Biochemist: The target is an NYN domain-containing protein from Corynebacterium.

Target sequence: MTTRKIALIDIENFNGGPIATPGQAQWCRTMLEQWIKPAADEHIVVAADVTSVTNIDLVWPGIRILAGYGENGADLRLLKVMEENLPERFTGMTLVSKDRIFAEKVSDLAGQGLPTHVYSWPQALAKRLRFAATEVTTSMNYNFSPDYRKAA

Starting binder: MIRKEDLDEKDRRIIEELEKLEREIESTDRYAFKYGDPDAWDRVAKLTQEYKKLAIYFQRRLIKKLEARQ

Predicted complex (target, then binder):
């Protein structure tokens, strides 16, 4: 029996913009690991626009990276992963994103019996996504915001 | 931002290979986890590195295109 989970991370959504430096990528990794607390065997998938890939790869070994291009490119890569029989392969799915584009797939996976846990900043989390997920977490620390990290 | 009309034929072939690698990684990961096969785990790791190398090459091509526009 498998107890393996999968995490789908829309890292630019979390960051509030492109991953322009290795320092930004490292901050995202540190905060996301504290926030979602992935298991040691968790299948971690990070999607970003192709222009952000190098910075993520530099600081975050041992994960899958998906490169998107064009409008919603990273989101489309994650949506495709959601189509790959997740309920048969995993016991839970974490999604880090605020974007309504995921709501239909998240609802469908939850309806198939896959627990879905969405992590997002509270200010812009789409209502459709909030209601689609089995569980939602919107706060890590109340002063934890992308707008306050740029000094690093 | 890169638009679809900015992509040339070589870019489109790279995208096709990235998508092919995505499918291979997913199917190999599924097999490796289901059967606990150490050779399949090694193949997943190799495919993941191939994907990353190709994605970085694609990144370089696209950055050059963005710089040429500005």
């Amino acid at each position: 029996m498998t107890t393996r989970k999968i995490a789908l991370i829309d890292i630019e959504n979390f960051n509030g913009g492109p991953i322009a430096t290795p320092g930004q990528a490292q901050w995202c990794r540190t905060m996301l690991e504290q926030w979602i607390k992935p298991a040691a065997d968790e299948h971690i998938v990070v999607a970003a626009d192709v222009t952000s890939v190098t910075n993520i790869d530099l600081v975050w070994p041992g994960i899958r990276i998906l490169a998107g291009y064009g409008e919603n490119g990273a989101d489309l890569r994650l949506l495709k992963v959601m189509e790959e029989n997740l309920p048969e392969r995993f016991t839970g799915m974490t999604l880090v994103s605020k974007d309504r584009i995921f709501a239909e797939k998240v609802s469908d996976l939850a309806g198939q019996g896959l627990p879905t846990h969405v992590y997002s900043w509270p200010q812009a989390l789409a209502k459709r996504l909030r209601f689609a997920a089995t569980e939602v977490t919107t706060s890590m620390n109340y002063n934890f915001s992308p707008d306050y990290r740029k000094a690093a | 931002m890169i638009r679809k009309e900015d992509l040339d034929e070589k870019d489109r072939r790279i995208i096709e290979e990235l998508e092919k690698l995505e499918r291979e990684i997913e199917s190999t990961d599924r097999y490796a986890f289901k059967y606990g096969d150490p050779d399949a785990w090694d193949r997943v790791a190799k495919l993941t590195q191939e994907y990353k190398k190709l994605a970085i090459y694609f990144q370089r091509r696209l950055i050059k295109k963005l710089e040429a526009r500005q």

Structural biologist: Every structure here, and every gain, loss or tie in binding, is computed rather than measured.

Biochemist: The first trial puts isoleucine in place of the binder's Thr48, which grazes target Ile63 and Arg64 from the second helix. Does that loosen the hold?

Structural biologist: No, the predicted hold becomes far firmer, making this the reference for comparison. Ile48 packs against target Arg64, probably because a larger nonpolar side chain suits the hydrocarbon stretch of arginine. Binder Glu26 also gains a hydrogen bond to target Asn85.

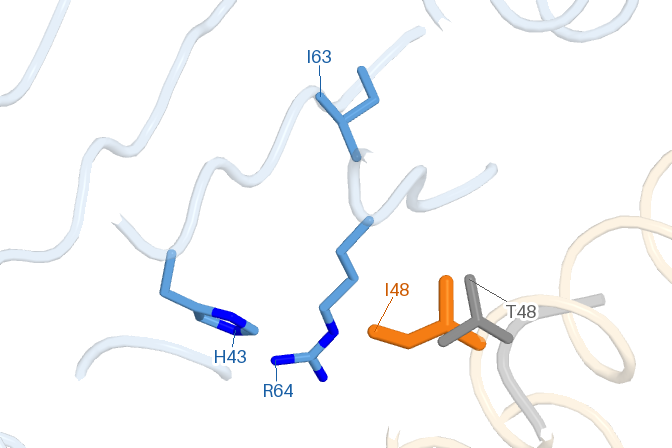
Isoleucine in place of Thr48 near target Ile63 and Arg64, with the old side chain gray, the new one orange and target residues blue. Throughout, dashed lines are the polar contacts of just the one model drawn; only those that persist from model to model count as bonds in the text.

Biochemist: Next come tyrosine in place of Glu26, on the first helix, and serine in place of Gln59, on the second. Glu26 bonds to target Asn85 but crowds the similarly charged Glu84; Gln59 touches target Val50, Thr51 and Thr54. What happens to affinity?

Structural biologist: Predicted affinity rises, and this becomes the reference. Tyr26 packs against target Glu84, Asn85 and Arg89, while Ser59 hydrogen-bonds to the target's Val50 backbone. Relieving charge repulsion may help, but neither mutation can be credited alone.

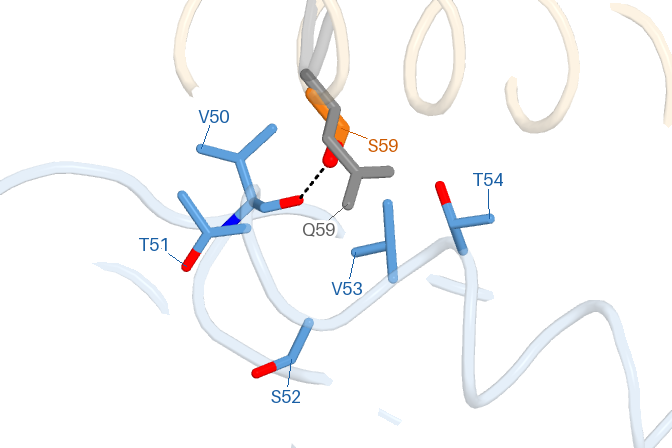
Serine in place of Gln59, beside target Val50, Thr51 and Thr54.

Biochemist: The binder's Lys52 forms a salt bridge with target Asp57, bonds to the Ile63 backbone and packs against Ile65. Does arginine in its place sacrifice strength?

Structural biologist: No, modelled strength is about the same, and the reference stays. Arg52 keeps those contacts and adds hydrogen bonds to the backbone of target Asp57 and Trp60. Either long, positive side chain seems to serve.

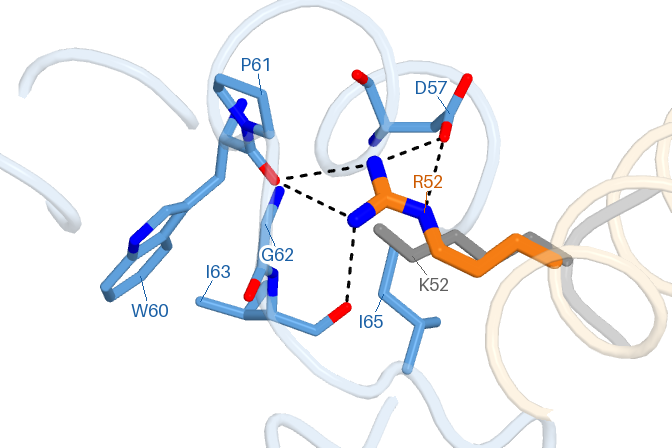
Arginine in place of Lys52, among target Asp57, Trp60, Ile63 and Ile65.

Biochemist: Tyr26 lies against target Glu84, Asn85 and Arg89. Explain briefly how arginine in its place changes binding.

Structural biologist: It erodes predicted binding, so we keep tyrosine. Arg26 packs only against target Glu84. A neutral ring probably covers this patch of mixed charges better than a flexible, positive chain.

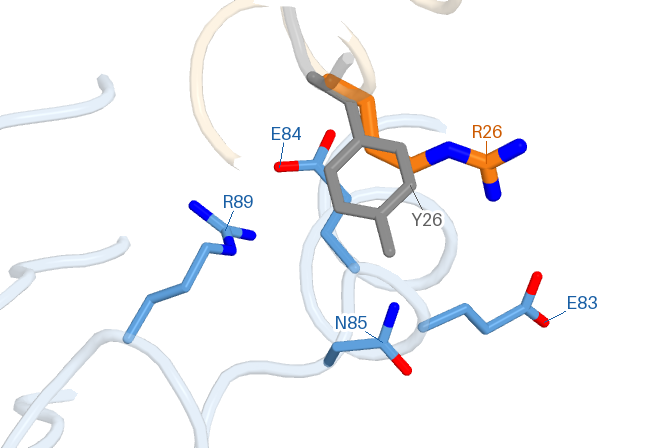
Arginine in place of Tyr26, near target Glu84, Asn85 and Arg89.

Biochemist: Now take leucine in place of Tyr51 and methionine in place of Phe58. Tyr51 packs against target Ile65 and Leu66 and bonds to the Ala67 backbone; Phe58 touches target Val50. Is the hold reduced?

Structural biologist: Yes, the computed hold is greatly reduced, and both are dropped. Met58 still meets target Val50, but Leu51 only brushes the target's strand and cannot make the hydrogen bond. That points toward position 51, without isolating it.

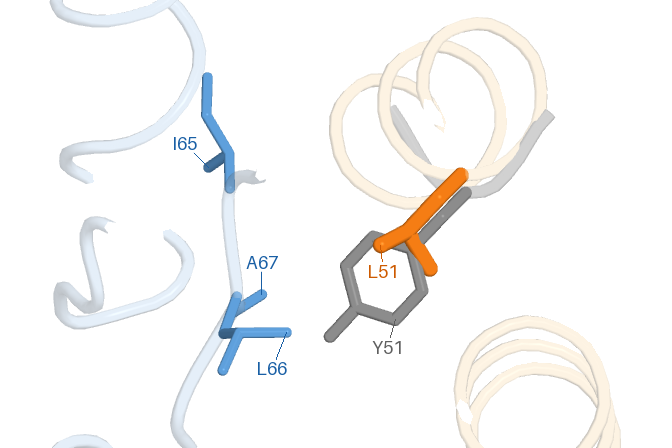
Leucine in place of Tyr51, beside target Ile65, Leu66 and Ala67.

Biochemist: What about affinity with leucine in place of Ile25, proline in place of Arg30 and methionine in place of Phe58? Ile25 skims target Arg64, Arg30 pairs with target Glu88 and packs against Arg89, and Phe58 meets target Val50.

Structural biologist: Predicted affinity falls sharply, so none is kept. The binder docks differently, with Leu25 and Pro30 against target Trp27 and Met58 lacking a steady partner. Proline removes a salt bridge and may distort the first helix, though the mutations cannot be separated.

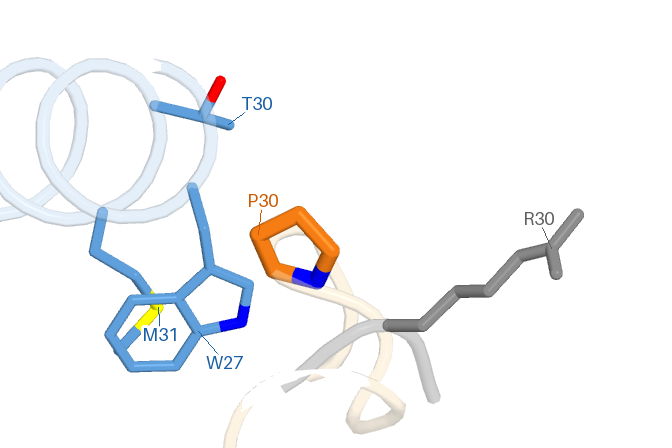
Proline in place of Arg30, with the designs superimposed near target Trp27, Thr30 and Met31.

Biochemist: This trial has leucine in place of Ile15, glutamate in place of Asp29 and glycine in place of Ala55. Ile15 packs against target Tyr69, Asp29 bridges target Arg4 and Arg89, and Ala55 lightly touches target Val50, Val53 and Ala67. Is strength sacrificed?

Structural biologist: Yes, heavily in the prediction, and the reference stands. No reliable binding arrangement emerges, so contacts cannot explain it. Glycine might destabilize the helix, or the longer acid might fit poorly between the arginines.

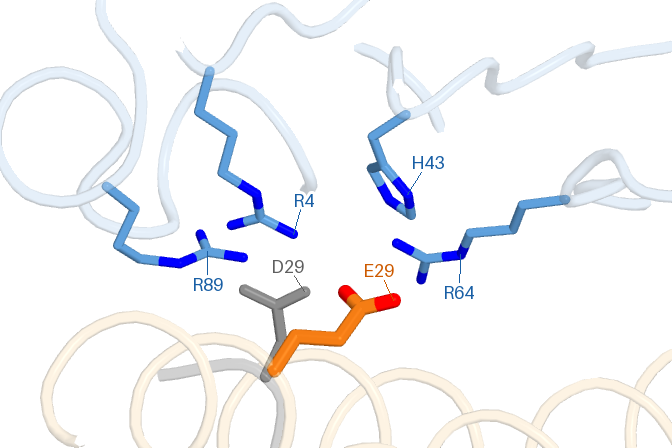
Glutamate in place of Asp29, overlaid on the reference near target Arg4 and Arg89.

Biochemist: Ile56 rests against target Asp57. How does phenylalanine in its place change binding?

Structural biologist: It leaves modelled binding much as is, and is not adopted. The ring additionally reaches target Val53 and Thr54, so there is apparently room for bulk but little reward.

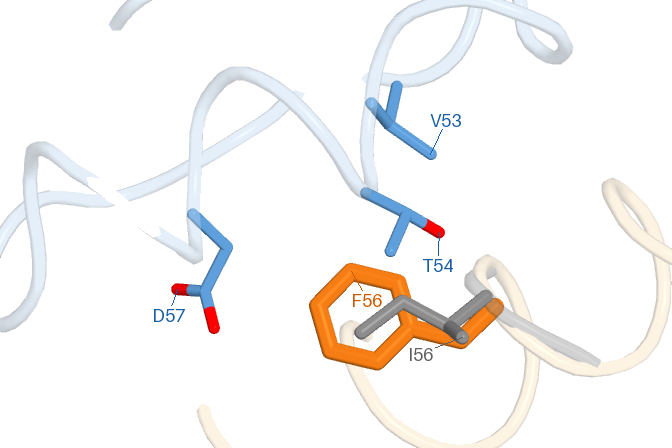
Phenylalanine in place of Ile56, near target Val53, Thr54 and Asp57.

Biochemist: Ser59 packs against target Val50 and bonds to its backbone. Does phenylalanine in its place weaken the hold?

Structural biologist: Yes, the predicted hold is far weaker, so serine stays. The binder finds no convincing placement. Glutamine and serine both fit and hydrogen-bond here, whereas a rigid ring is probably too bulky and cannot make that bond.

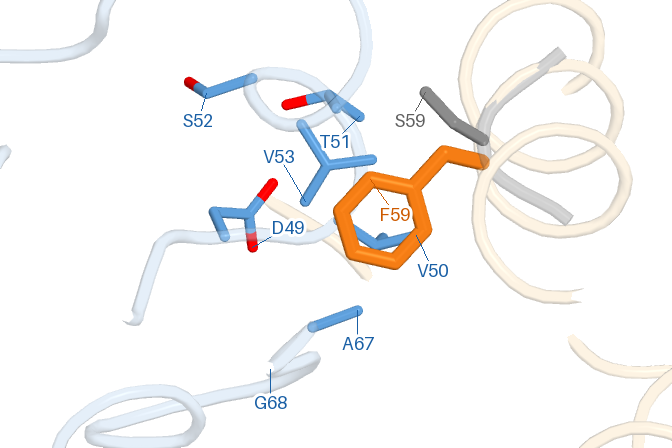
Phenylalanine in place of Ser59, overlaid on the reference near target Val50, Thr51 and Val53.

Biochemist: Ile25 has only slight contact with target Arg64. What does lysine in its place do to affinity?

Structural biologist: It greatly reduces computed affinity and is discarded. Lys25 gains a salt bridge to target Glu84 but sits near target Arg64 and Arg89, and binder Glu22 loses its bridge to target Arg77. Repulsion and rearrangement probably outweigh the new pairing.

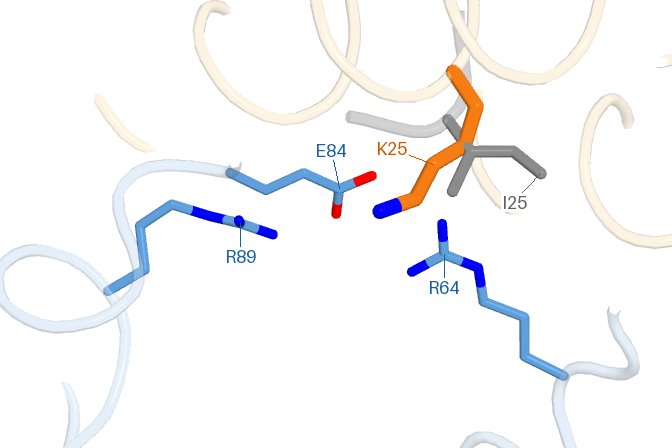
Lysine in place of Ile25, among target Arg64, Glu84 and Arg89.

Biochemist: Consider tyrosine in place of Ile15, isoleucine in place of Asp29 and serine in place of Arg30. The originals engage target Tyr69, Arg4 and Arg89, and Glu88 and Arg89, respectively. Does that cost strength?

Structural biologist: Yes, a great deal of predicted strength, so the reference is unchanged. No dependable complex appears. Removing the charges behind several salt bridges is a plausible cause, but so is added bulk at position 15.

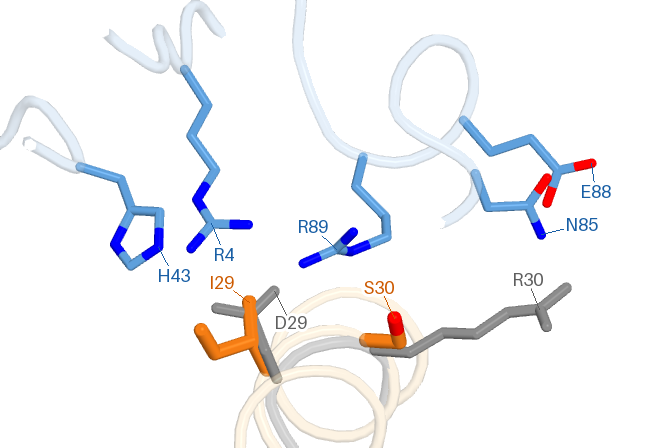
Isoleucine in place of Asp29 and serine in place of Arg30, overlaid on the reference near target Arg4, Glu88 and Arg89.

Biochemist: Next are methionine in place of Ile2, arginine in place of Lys52 and alanine in place of Leu62. Ile2, in the opening loop, has no stable partner; Lys52 engages target Asp57, Ile63 and Ile65; Leu62 packs against target Val50. How does binding change?

Structural biologist: Predicted binding gets a boost, and this becomes the reference. Met2 packs against target Val50 and Tyr69, its backbone bonding to target Asp49 and Gly70. Arg52 repeats its extra bonds, and Ala62 only grazes the target. Since Arg52 alone was neutral, the smaller alanine may let the loop dock, though neither it nor Met2 is tested alone.

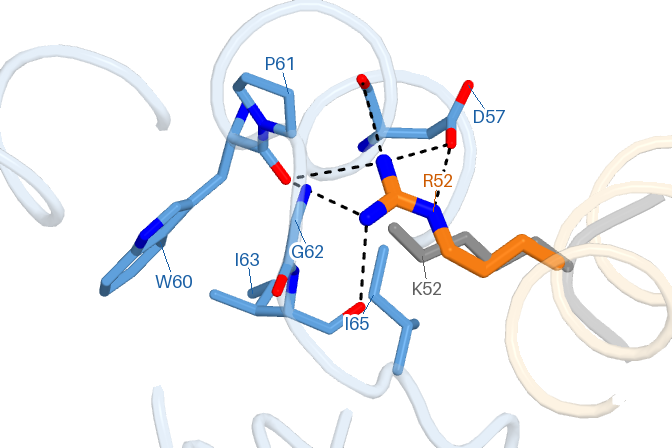
Arginine in place of Lys52, beside target Asp57, Trp60, Ile63 and Ile65.

Biochemist: Does isoleucine in place of Met2, with asparagine in place of Tyr51, reduce the hold? Met2 has those loop contacts, and Tyr51 grips target Ile65, Leu66 and Ala67.

Structural biologist: Yes, the modelled hold drops steeply, and neither is retained. Ile2 loses the bond to target Asp49 but stays docked, while Asn51 scarcely reaches target Ile65. Losing the tyrosine is again the likelier cause.

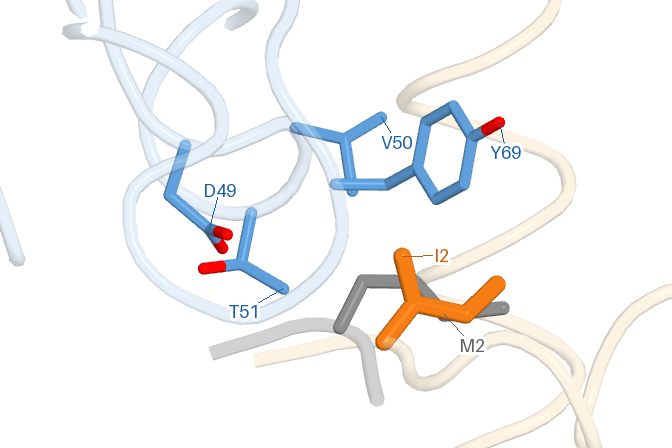
Isoleucine in place of Met2, near target Asp49, Val50 and Tyr69.

Biochemist: The binder's Arg60 just brushes target Thr54. What does glutamine in its place do to affinity?

Structural biologist: It leaves predicted affinity essentially alone, and the reference stays. Gln60 makes no lasting contact, suggesting a peripheral position.

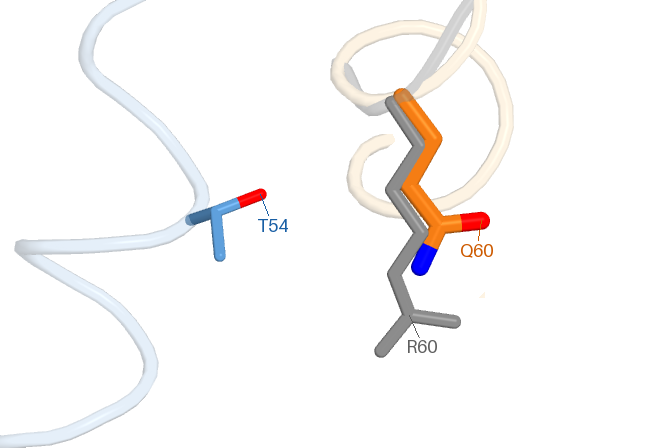
Glutamine in place of Arg60, near target Thr54.

Biochemist: Does leucine in place of Phe33, with lysine in place of Arg60, sacrifice strength? Phe33 packs against target Met1, Arg4 and Arg89, and Arg60 skims target Thr54.

Structural biologist: No, computed strength is roughly preserved, though neither is carried forward. Leu33 still covers both target arginines, and Lys60 stays marginal. Binder Arg30 loses its bridge to target Glu88, so that pairing may be dispensable.

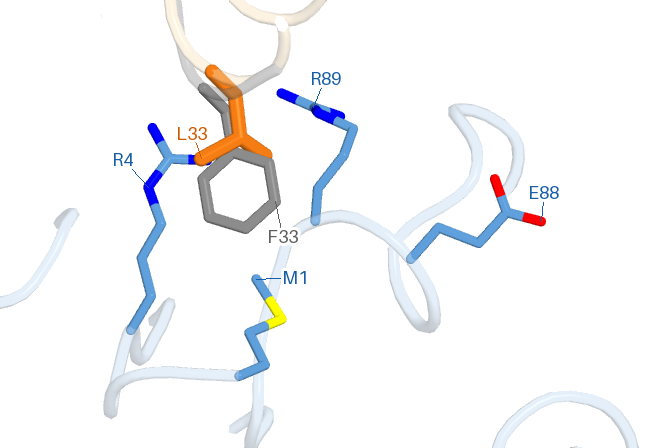
Leucine in place of Phe33, near target Met1, Arg4 and Arg89.

Biochemist: Arg52 pairs with target Asp57, packs against Ile65 and bonds to the nearby backbone. Explain the effect of aspartate in its place.

Structural biologist: It erodes predicted binding, so arginine remains. Asp52 finds the backbone of target Ile65 but faces Asp57 with the same charge. With lysine and arginine performing alike, positive charge appears to be what matters.

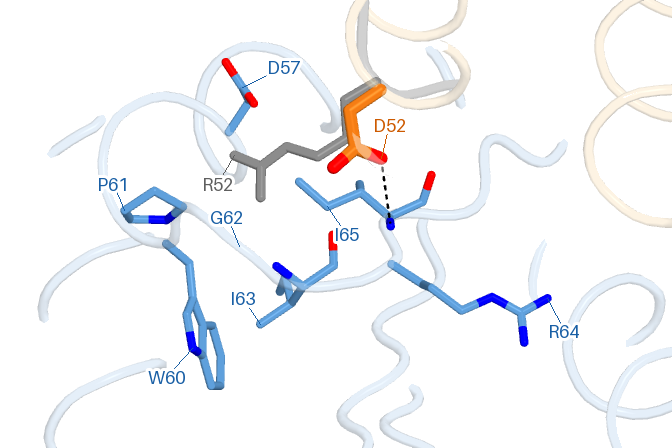
Aspartate in place of Arg52, near target Asp57, Ile63 and Ile65.

Biochemist: Take glutamate in place of Ala55, asparagine in place of Phe58 and threonine in place of Ser59. All three originals touch target Val50, Ala55 only lightly, and Ser59 hydrogen-bonds to it and to target Thr54. Is the hold reduced?

Structural biologist: Yes, the predicted hold is far weaker, and all are dropped. The binder shifts: Glu55 pairs with target Arg77, Asn58 leaves target Val50, Thr59 lacks serine's hydrogen bonds, and the opening loop loses contacts. A large, charged residue at 55 may force the shift, but the causes are entangled.

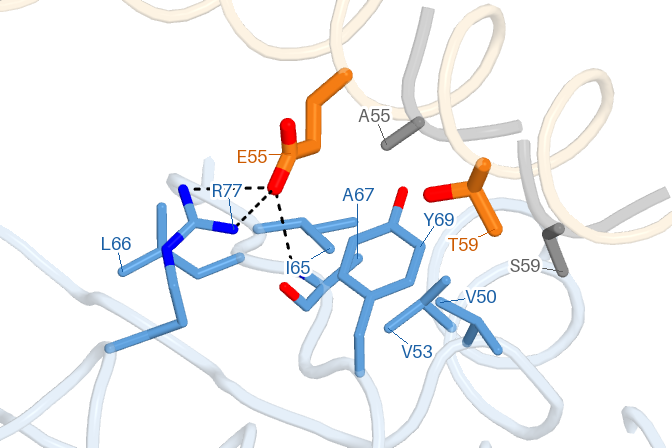
Threonine in place of Ser59 and glutamate in place of Ala55, near target Val50, Ala67 and Arg77.

Biochemist: Which design comes out best overall?

Structural biologist: The one carrying Met2, Tyr26, Ile48, Arg52, Ser59 and Ala62, which is predicted to bind far better than the start.

Final binder: MMRKEDLDEKDRRIIEELEKLEREIYSTDRYAFKYGDPDAWDRVAKLIQEYRKLAIYFSRRAIKKLEARQ

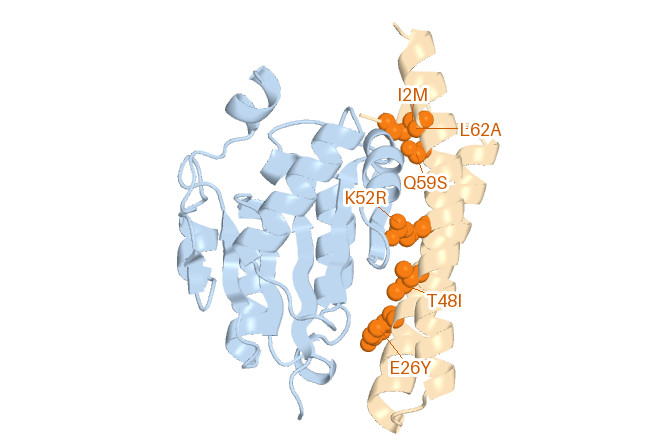
The whole final complex, with the target pale blue, the binder pale orange and side chains that differ from the start as orange spheres.

Biochemist: What does this target want from a binder?

Structural biologist: On the binder's second helix, the predictions favor isoleucine at 48 against target Arg64, a positive residue at 52 facing target Asp57, and a compact hydrogen-bonding residue at 59 beside target Val50. On the first, they favor tyrosine at 26 over target Glu84 and Arg89.

Evidence from combined mutations also supports tyrosine at 51 along the target's strand, aspartate at 29 between target Arg4 and Arg89, alanine at 55, and an opening loop docked against target Val50 and Tyr69. Positions 33, 56 and 60 tolerate the substitutions tried.

The predictions disfavor positive charge at 25 or 26, negative charge at 52, a bulky ring at 59 and, less certainly, proline or glycine within the helices. Extra contacts or a new salt bridge do not by themselves guarantee better predicted binding.